# A nanobody against an IS110 family transposase

The starting design is a 114-residue nanobody that sits against two helices and an adjoining loop of an IS110 family transposase from Rhodobacterales. The structures and binding effects described here may be plausible, but they are computed, not measured.

Target sequence: MKDTIGIDISKDKLDAYWLAKEEHKQFSNDKKGVKALALWAATTGVSRVIFESTGIYHRCVETGLAQHAIGFSRVNPRQARRFGEGAGQLAKTDRVDAVMLAKWGRYYS

Starting nanobody: QVQLQESGGGLVQAGGSLRLSCAASGSTSNINVMGWYRQAPGKQREFVAISDTDLSLLAGSVKGRFTISRDNAKNTVYLQMNSLEPEDTAVYYCNVRLNGQQYWGQGTQVTVSA

Predicted complex (target, then binder):
Amino acid sequence: MKDTIGIDISKDKLDAYWLAKEEHKQFSNDKKGVKALALWAATTGVSRVIFESTGIYHRCVETGLAQHAIGFSRVNPRQARRFGEGAGQLAKTDRVDAVMLAKWGRYYS
Amino acid sequence: QVQLQESGGGLVQAGGSLRLSCAASGSTSNINVMGWYRQAPGKQREFVAISDTDLSLLAGSVKGRFTISRDNAKNTVYLQMNSLEPEDTAVYYCNVRLNGQQYWGQGTQVTVSA
């Protein structure tokens, strides 16, 4: 099975989940935090980093991942929600999180 | 295109030291990340040490014994390996990340005898 990192991107925070190790890490959503996330991702050997398109807040993450040659996939928010609901991991009121995104990446990326 | 030239491997007794070097040549503008990975027989390649322009990370198994450094003017990364143990025996690979792509060296053998 492929190993992945899911990232729940917000205005100020990046919440990352490394699927194989079941490890959570948090980084700031700015230039410094994105560099730290990308360097950490390089140490893990994961095949992909997965995140939703979240308006404008994912731009810094994309740039930093690309600069560090980390493979990534953007997921449509509706597609990510449907995956979580179909897998029985997301109630109608729950939000898609980093864990769900990492699991999505195992199957679809 | 980027070419990587590794050197410094060899046979050493436990407790000894080696210094690995990796020089990048070719289209080397904007090298962002340089680092070292290793692969022991029958095991998967594992992270050893990595450095971008600001930060360095070392694997927990080598902290206190190994040091990574860079000479950006020469596009060269070094791995100073002290207090070597038989478990450090592996092929060590240089990795460079530049312009959204990864490049790997051919590997250099490090063998630590008891």

Numbering runs sequentially along each chain, without an antibody scheme. In CDR2, the binder's I50, D52, L55 and L57 surround target L39, while T53 and D54 meet target K35. Framework residues Y37 and F47 reach target A42 and T43. N32 and V33 of CDR1 lie beside target Q67 and H68, and R97 of CDR3 spans target A42, H68 and A69. All substitutions are in the binder, and each step is built on and compared with the current lead, initially the starting design.

## CDR2 beside the target's K35

Q: Step 1 makes T53D. What happens?

A: Predicted affinity stays about the same, so the lead stands. T53 hydrogen-bonds to target K35, whereas aspartate finds no stable partner despite its complementary charge. The hydrogen bonds from binder N32 and D52 also disappear, suggesting that these polar contacts contribute little overall.

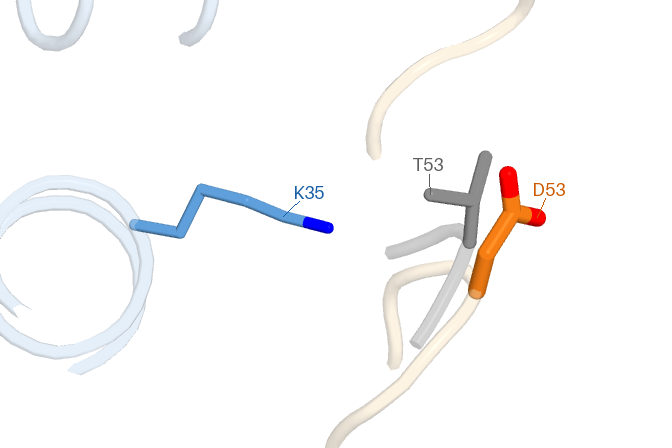
T53D beside target K35, with the old side chain gray, the new one orange and target residues blue, as in all close-ups. In every panel, a dashed line is a polar contact in that particular model; the text follows the consensus of the predictions, so the two can differ.

Q: How does N32M/D54L/L55M fare in step 2?

A: Predicted affinity decreases sharply, and the variant is dropped. It has no reliable pose. The substitutions remove the groups that hydrogen-bond to the target's Q67 backbone and form a salt bridge with its K35, and replace a leucine resting on its A36 and L39. Their effects cannot be separated.

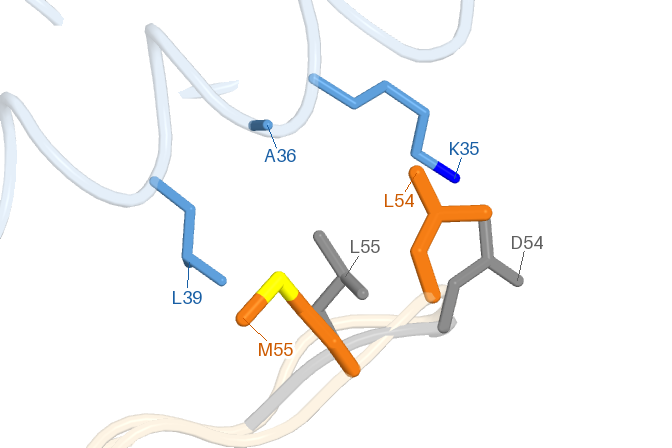
L55M and D54L, laid onto the earlier design's pose, with target K35, A36 and L39.

## The helix face and the loop at the target's A69

Q: What follows from L55S/L57A/G100N in step 3?

A: Predicted affinity decreases, leaving the lead unchanged. The two leucines cover target A36, L39 and T43, but serine and alanine only graze this surface. In CDR3, N100 gains packing against target A66, while R97 loses its hydrogen bond to the target's A69 backbone. Lost hydrophobic cover probably outweighs the gain.

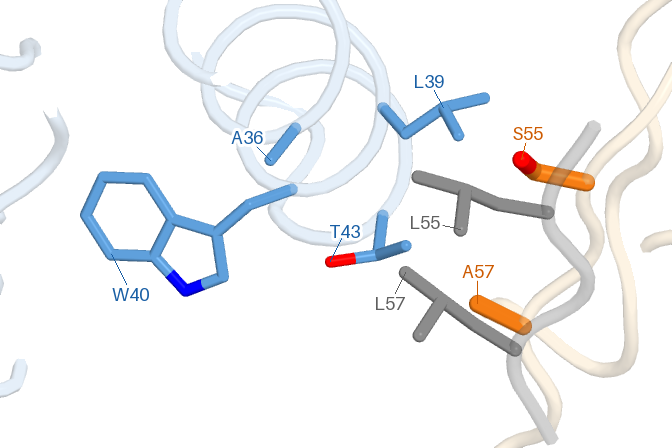
L57A and L55S with target A36, L39, W40 and T43.

Q: Step 4 introduces D52L/R97E/Q102W. What is the result?

A: There is a large decrease in predicted affinity, and nothing is kept. Leucine cannot make D52's hydrogen bond to target H68, glutamate cannot replace R97 as a donor to the target's H68 and A69 backbone, and tryptophan adds bulk near target A69. With the pose uncertain, any of these could be responsible.

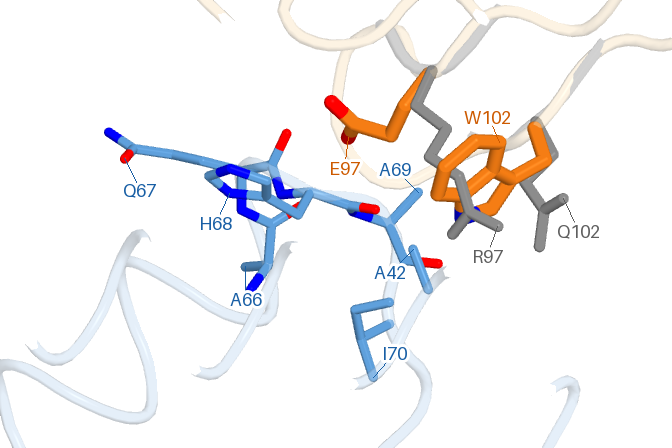
R97E and Q102W, laid onto the earlier design's pose, with target A42, A66, Q67, H68, A69 and I70.

Q: What does T53V/R97V do in step 5?

A: It decreases predicted affinity and is set aside. Valine can make neither T53's hydrogen bond to target K35 nor R97's bonds to the target backbone. Since step 1 tolerates losing the former, position 97 is the likelier cause, though no dependable pose emerges to support this.

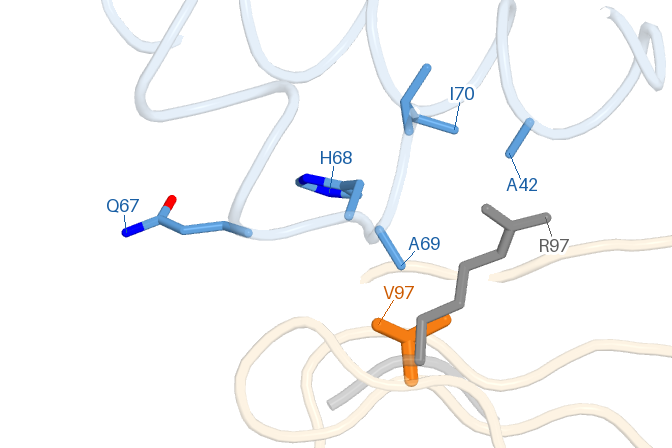
R97V with target A42, Q67, H68, A69 and I70.

## CDR1 at the target's Q67 and H68

Q: How does step 6, N32V/T53D/Q101R, compare?

A: Predicted affinity increases, and this becomes the current lead. V32 trades a hydrogen bond to the target's Q67 backbone for packing against its Q67 and H68, and binder I50 gains contact with target T43. D53 and R101 only brush target K35 and A69, respectively. Nonpolar packing at 32 is a plausible explanation, but it is not isolated.

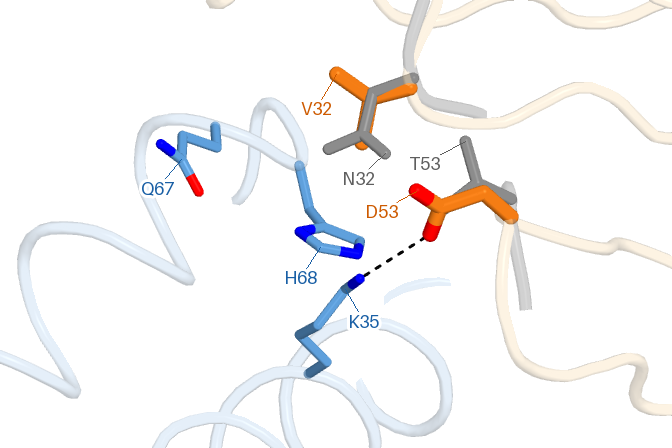
N32V and T53D with target K35, Q67 and H68.

Q: Step 7 applies V32S/R101M. What changes?

A: Predicted affinity decreases greatly, so V32 and R101 stay. Serine restores the hydrogen bond to the target's Q67 backbone but gives up valine's packing. Binder D52 gains a salt bridge with target K35, and L57 loses contact with target T43. M101 remains peripheral. Packing seems to matter more here than added polar bonds, although the lost charge at 101 may also count.

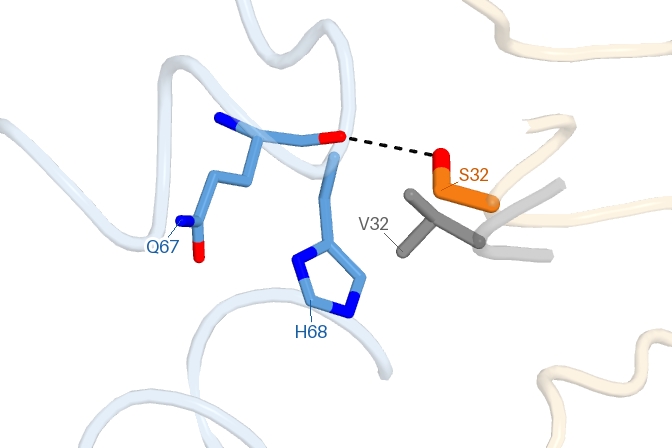
V32S with target Q67 and H68.

## CDR2 and CDR3 across both helices

Q: What comes of L57A/G100D in step 8?

A: A steep decrease in predicted affinity rules it out. Alanine keeps none of L57's packing on target L39 and T43, and binder I50 loses contact with target A42. D100 only skims target A66, Q67 and A69. As in step 3, alanine looks too short, though the new charge could contribute.

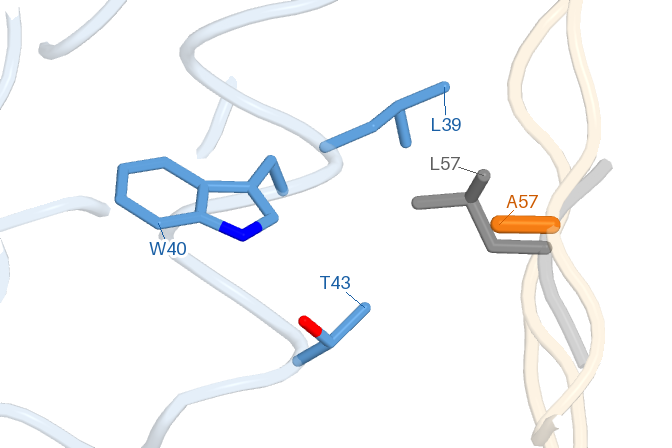
L57A with target L39, W40 and T43.

Q: Step 9 combines D52Q/L57E/R97L. How does it do?

A: Predicted affinity decreases substantially, and the lead holds. The substitutions lengthen a side chain against target L39, put a charge where leucine covers target L39 and T43, and remove arginine's backbone-binding group. The variant cannot be placed with confidence, so the cause is unresolved.

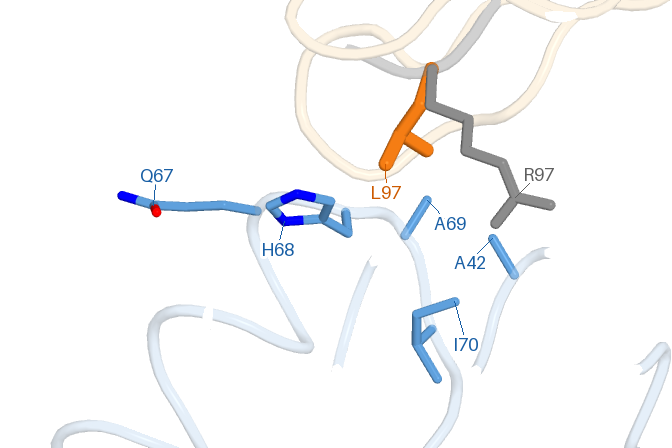
R97L, laid onto the earlier design's pose, with target A42, Q67, H68, A69 and I70.

Q: What is the effect of V32L/R97I/G100A in step 10?

A: Predicted affinity is essentially unchanged, and the lead is retained. L32 packs on target Q67 and H68 as valine does, and A100 stays marginal. I97 keeps only the packing on target H68, while binder V33 and I50 lose contact with target H68 and A42, respectively. The contacts do not explain this tolerance, but arginine is evidently dispensable in this combination.

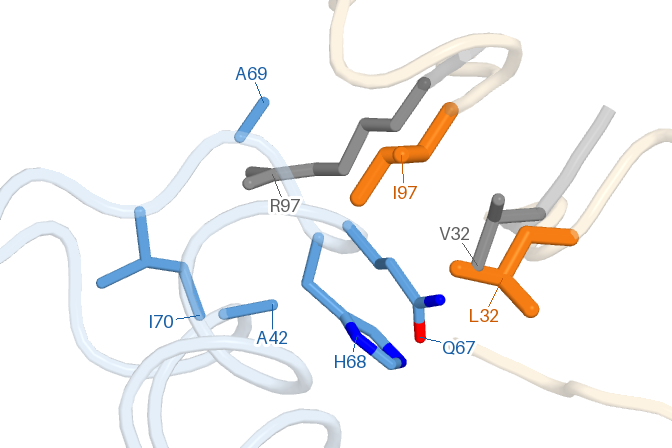
R97I and V32L with target A42, Q67, H68, A69 and I70.

## Around the target's L39 and T43

Q: Step 11 makes I50V/S51P. What results?

A: Predicted affinity decreases by a wide margin, and both are discarded. I50 packs on target L39, A42 and T43, whereas the shorter valine just grazes L39. Position 51 loses its faint contact with that residue. Binder V33, D54 and L55 lose contacts with target H68, K35 and A36, respectively, although D52 gains a salt bridge to target K35. Such scattered losses suggest that proline may also distort CDR2.

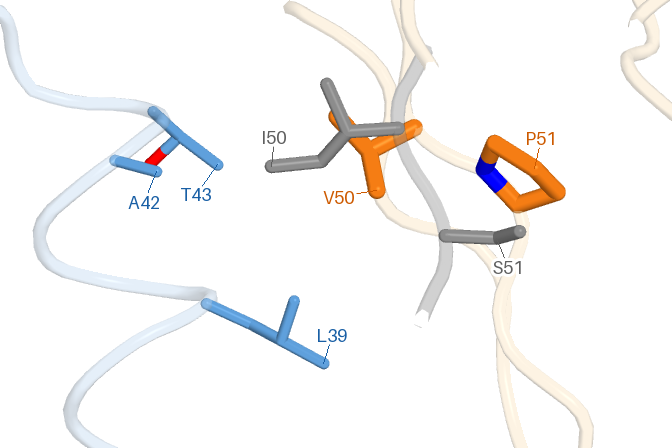
I50V and S51P with target L39, A42 and T43.

Q: Where does I50S/L57N lead in step 12?

A: It brings a large decrease in predicted affinity and is not adopted. No reliable pose is found. Both original side chains cover target L39 and T43, and small polar replacements probably suit that largely nonpolar surface poorly.

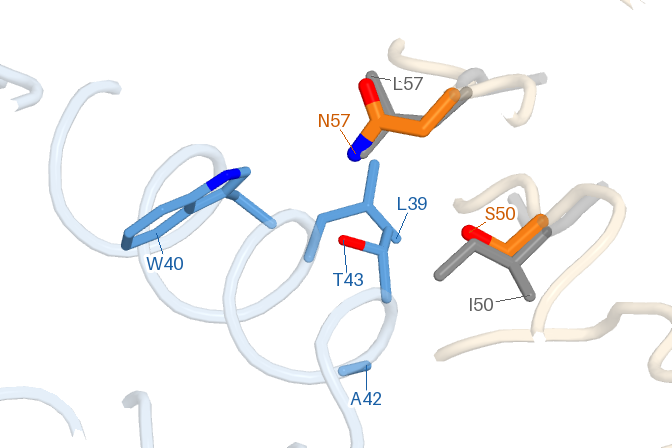
L57N and I50S with target L39, W40, A42 and T43.

Q: How does step 13, L55H/G100S, turn out?

A: Predicted affinity decreases, so the lead remains. Histidine gives up L55's packing on target A36 and only brushes target L39. S100 gains a hydrogen bond to the target's A66 backbone, but binder V33 and I50 lose contact with target H68 and A42, respectively. The new bond apparently cannot repay the lost packing.

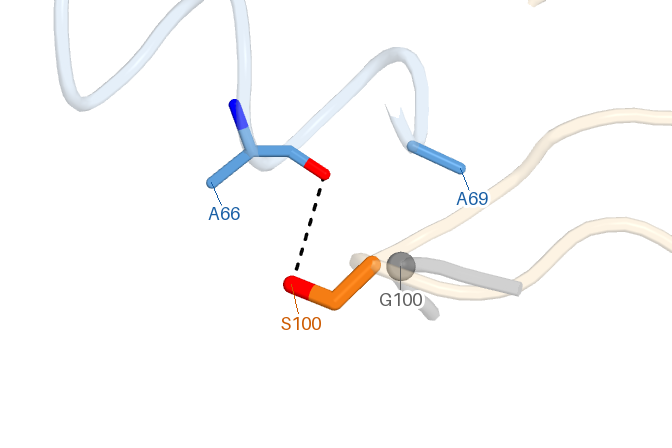
G100S with target A66 and A69.

Q: Step 14 introduces S56T/L57D/Q102E. What follows?

A: The variant is passed over, as predicted affinity decreases. Aspartate at 57 loses target L39 and hardly reaches target T43, and binder I50 no longer packs on target A42 or T43. Position 56 still makes no steady contact, and 102 stays at the fringe near target A69. Replacing leucine with a charged residue is the likeliest cause.

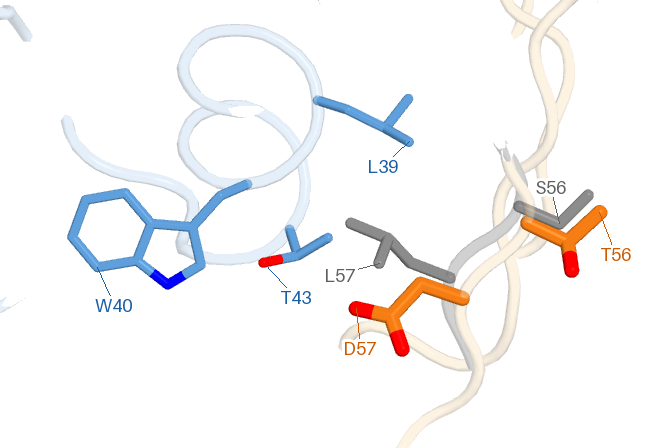
L57D and S56T with target L39, W40 and T43.

Q: What does D52N do in step 15?

A: Predicted affinity increases, making this the current lead. In the previous lead, D52 only packs on target L39. Asparagine keeps that contact and adds hydrogen bonds to the target's H68 and K35 backbone, although binder R97 loses its bond to the target's A69 backbone. The gain belongs to this one substitution, probably because an amide can donate hydrogen bonds and is easier to bury than a carboxylate.

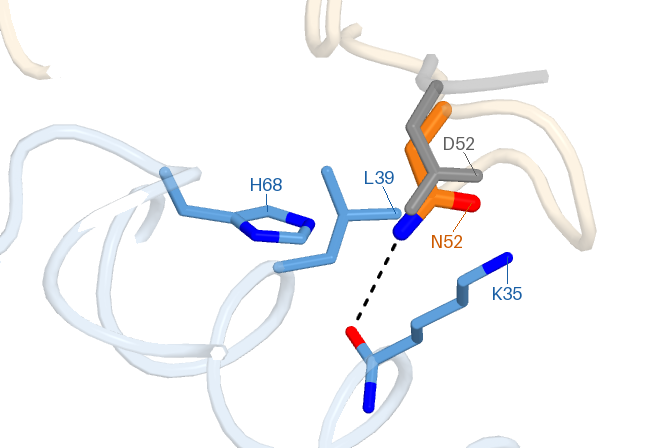
D52N with target K35, L39 and H68.

Q: How does I50L/L58Y fare in step 16?

A: Predicted affinity increases, and both substitutions join the lead. L50 packs on target A42 and T43 but gives up isoleucine's contact with target L39. Position 58 has no steady target contact before or after. Leucine's branching may fit better, or tyrosine may support the loop, but the contacts do not settle it.

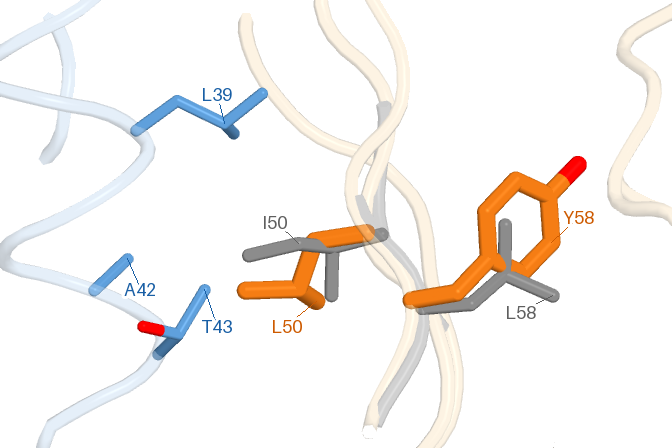
I50L and L58Y with target L39, A42 and T43.

## What this target wants

The best design comes from step 16 and carries N32V/I50L/D52N/T53D/L58Y/Q101R. Its predicted affinity is far higher than at the start, and its interface is modelled with confidence.

Final nanobody: QVQLQESGGGLVQAGGSLRLSCAASGSTSNIVVMGWYRQAPGKQREFVALSNDDLSLYAGSVKGRFTISRDNAKNTVYLQMNSLEPEDTAVYYCNVRLNGRQYWGQGTQVTVSA

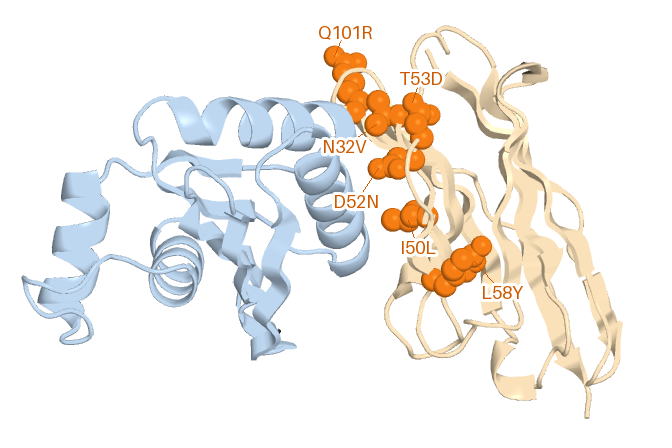
The whole final complex, with the target pale blue, the binder pale orange and side chains that differ from the start as orange spheres.

The predictions favor sizeable aliphatic side chains over the target's A36, L39, W40, A42 and T43: leucine or isoleucine at binder position 50, and leucine at 55 and 57. They also favor valine, or perhaps leucine, at 32 against target Q67 and H68. The best-isolated preference is asparagine over aspartate at 52, where it links the two target helices.

The final model retains binder D54's salt bridge to target K35 and R97's packing and backbone hydrogen bond at target H68, though isoleucine at 97 is tolerated in one combination. Binder V33, Y37 and F47 also carry contacts but are never varied.

The predictions disfavor shrinking positions 50, 55 and 57 or making them polar, and variants with proline at 51 or serine at 32 also fare poorly. These warnings all come from combined substitutions, but they point the same way: avoid trading nonpolar packing for a hydrogen bond or charge at the rim.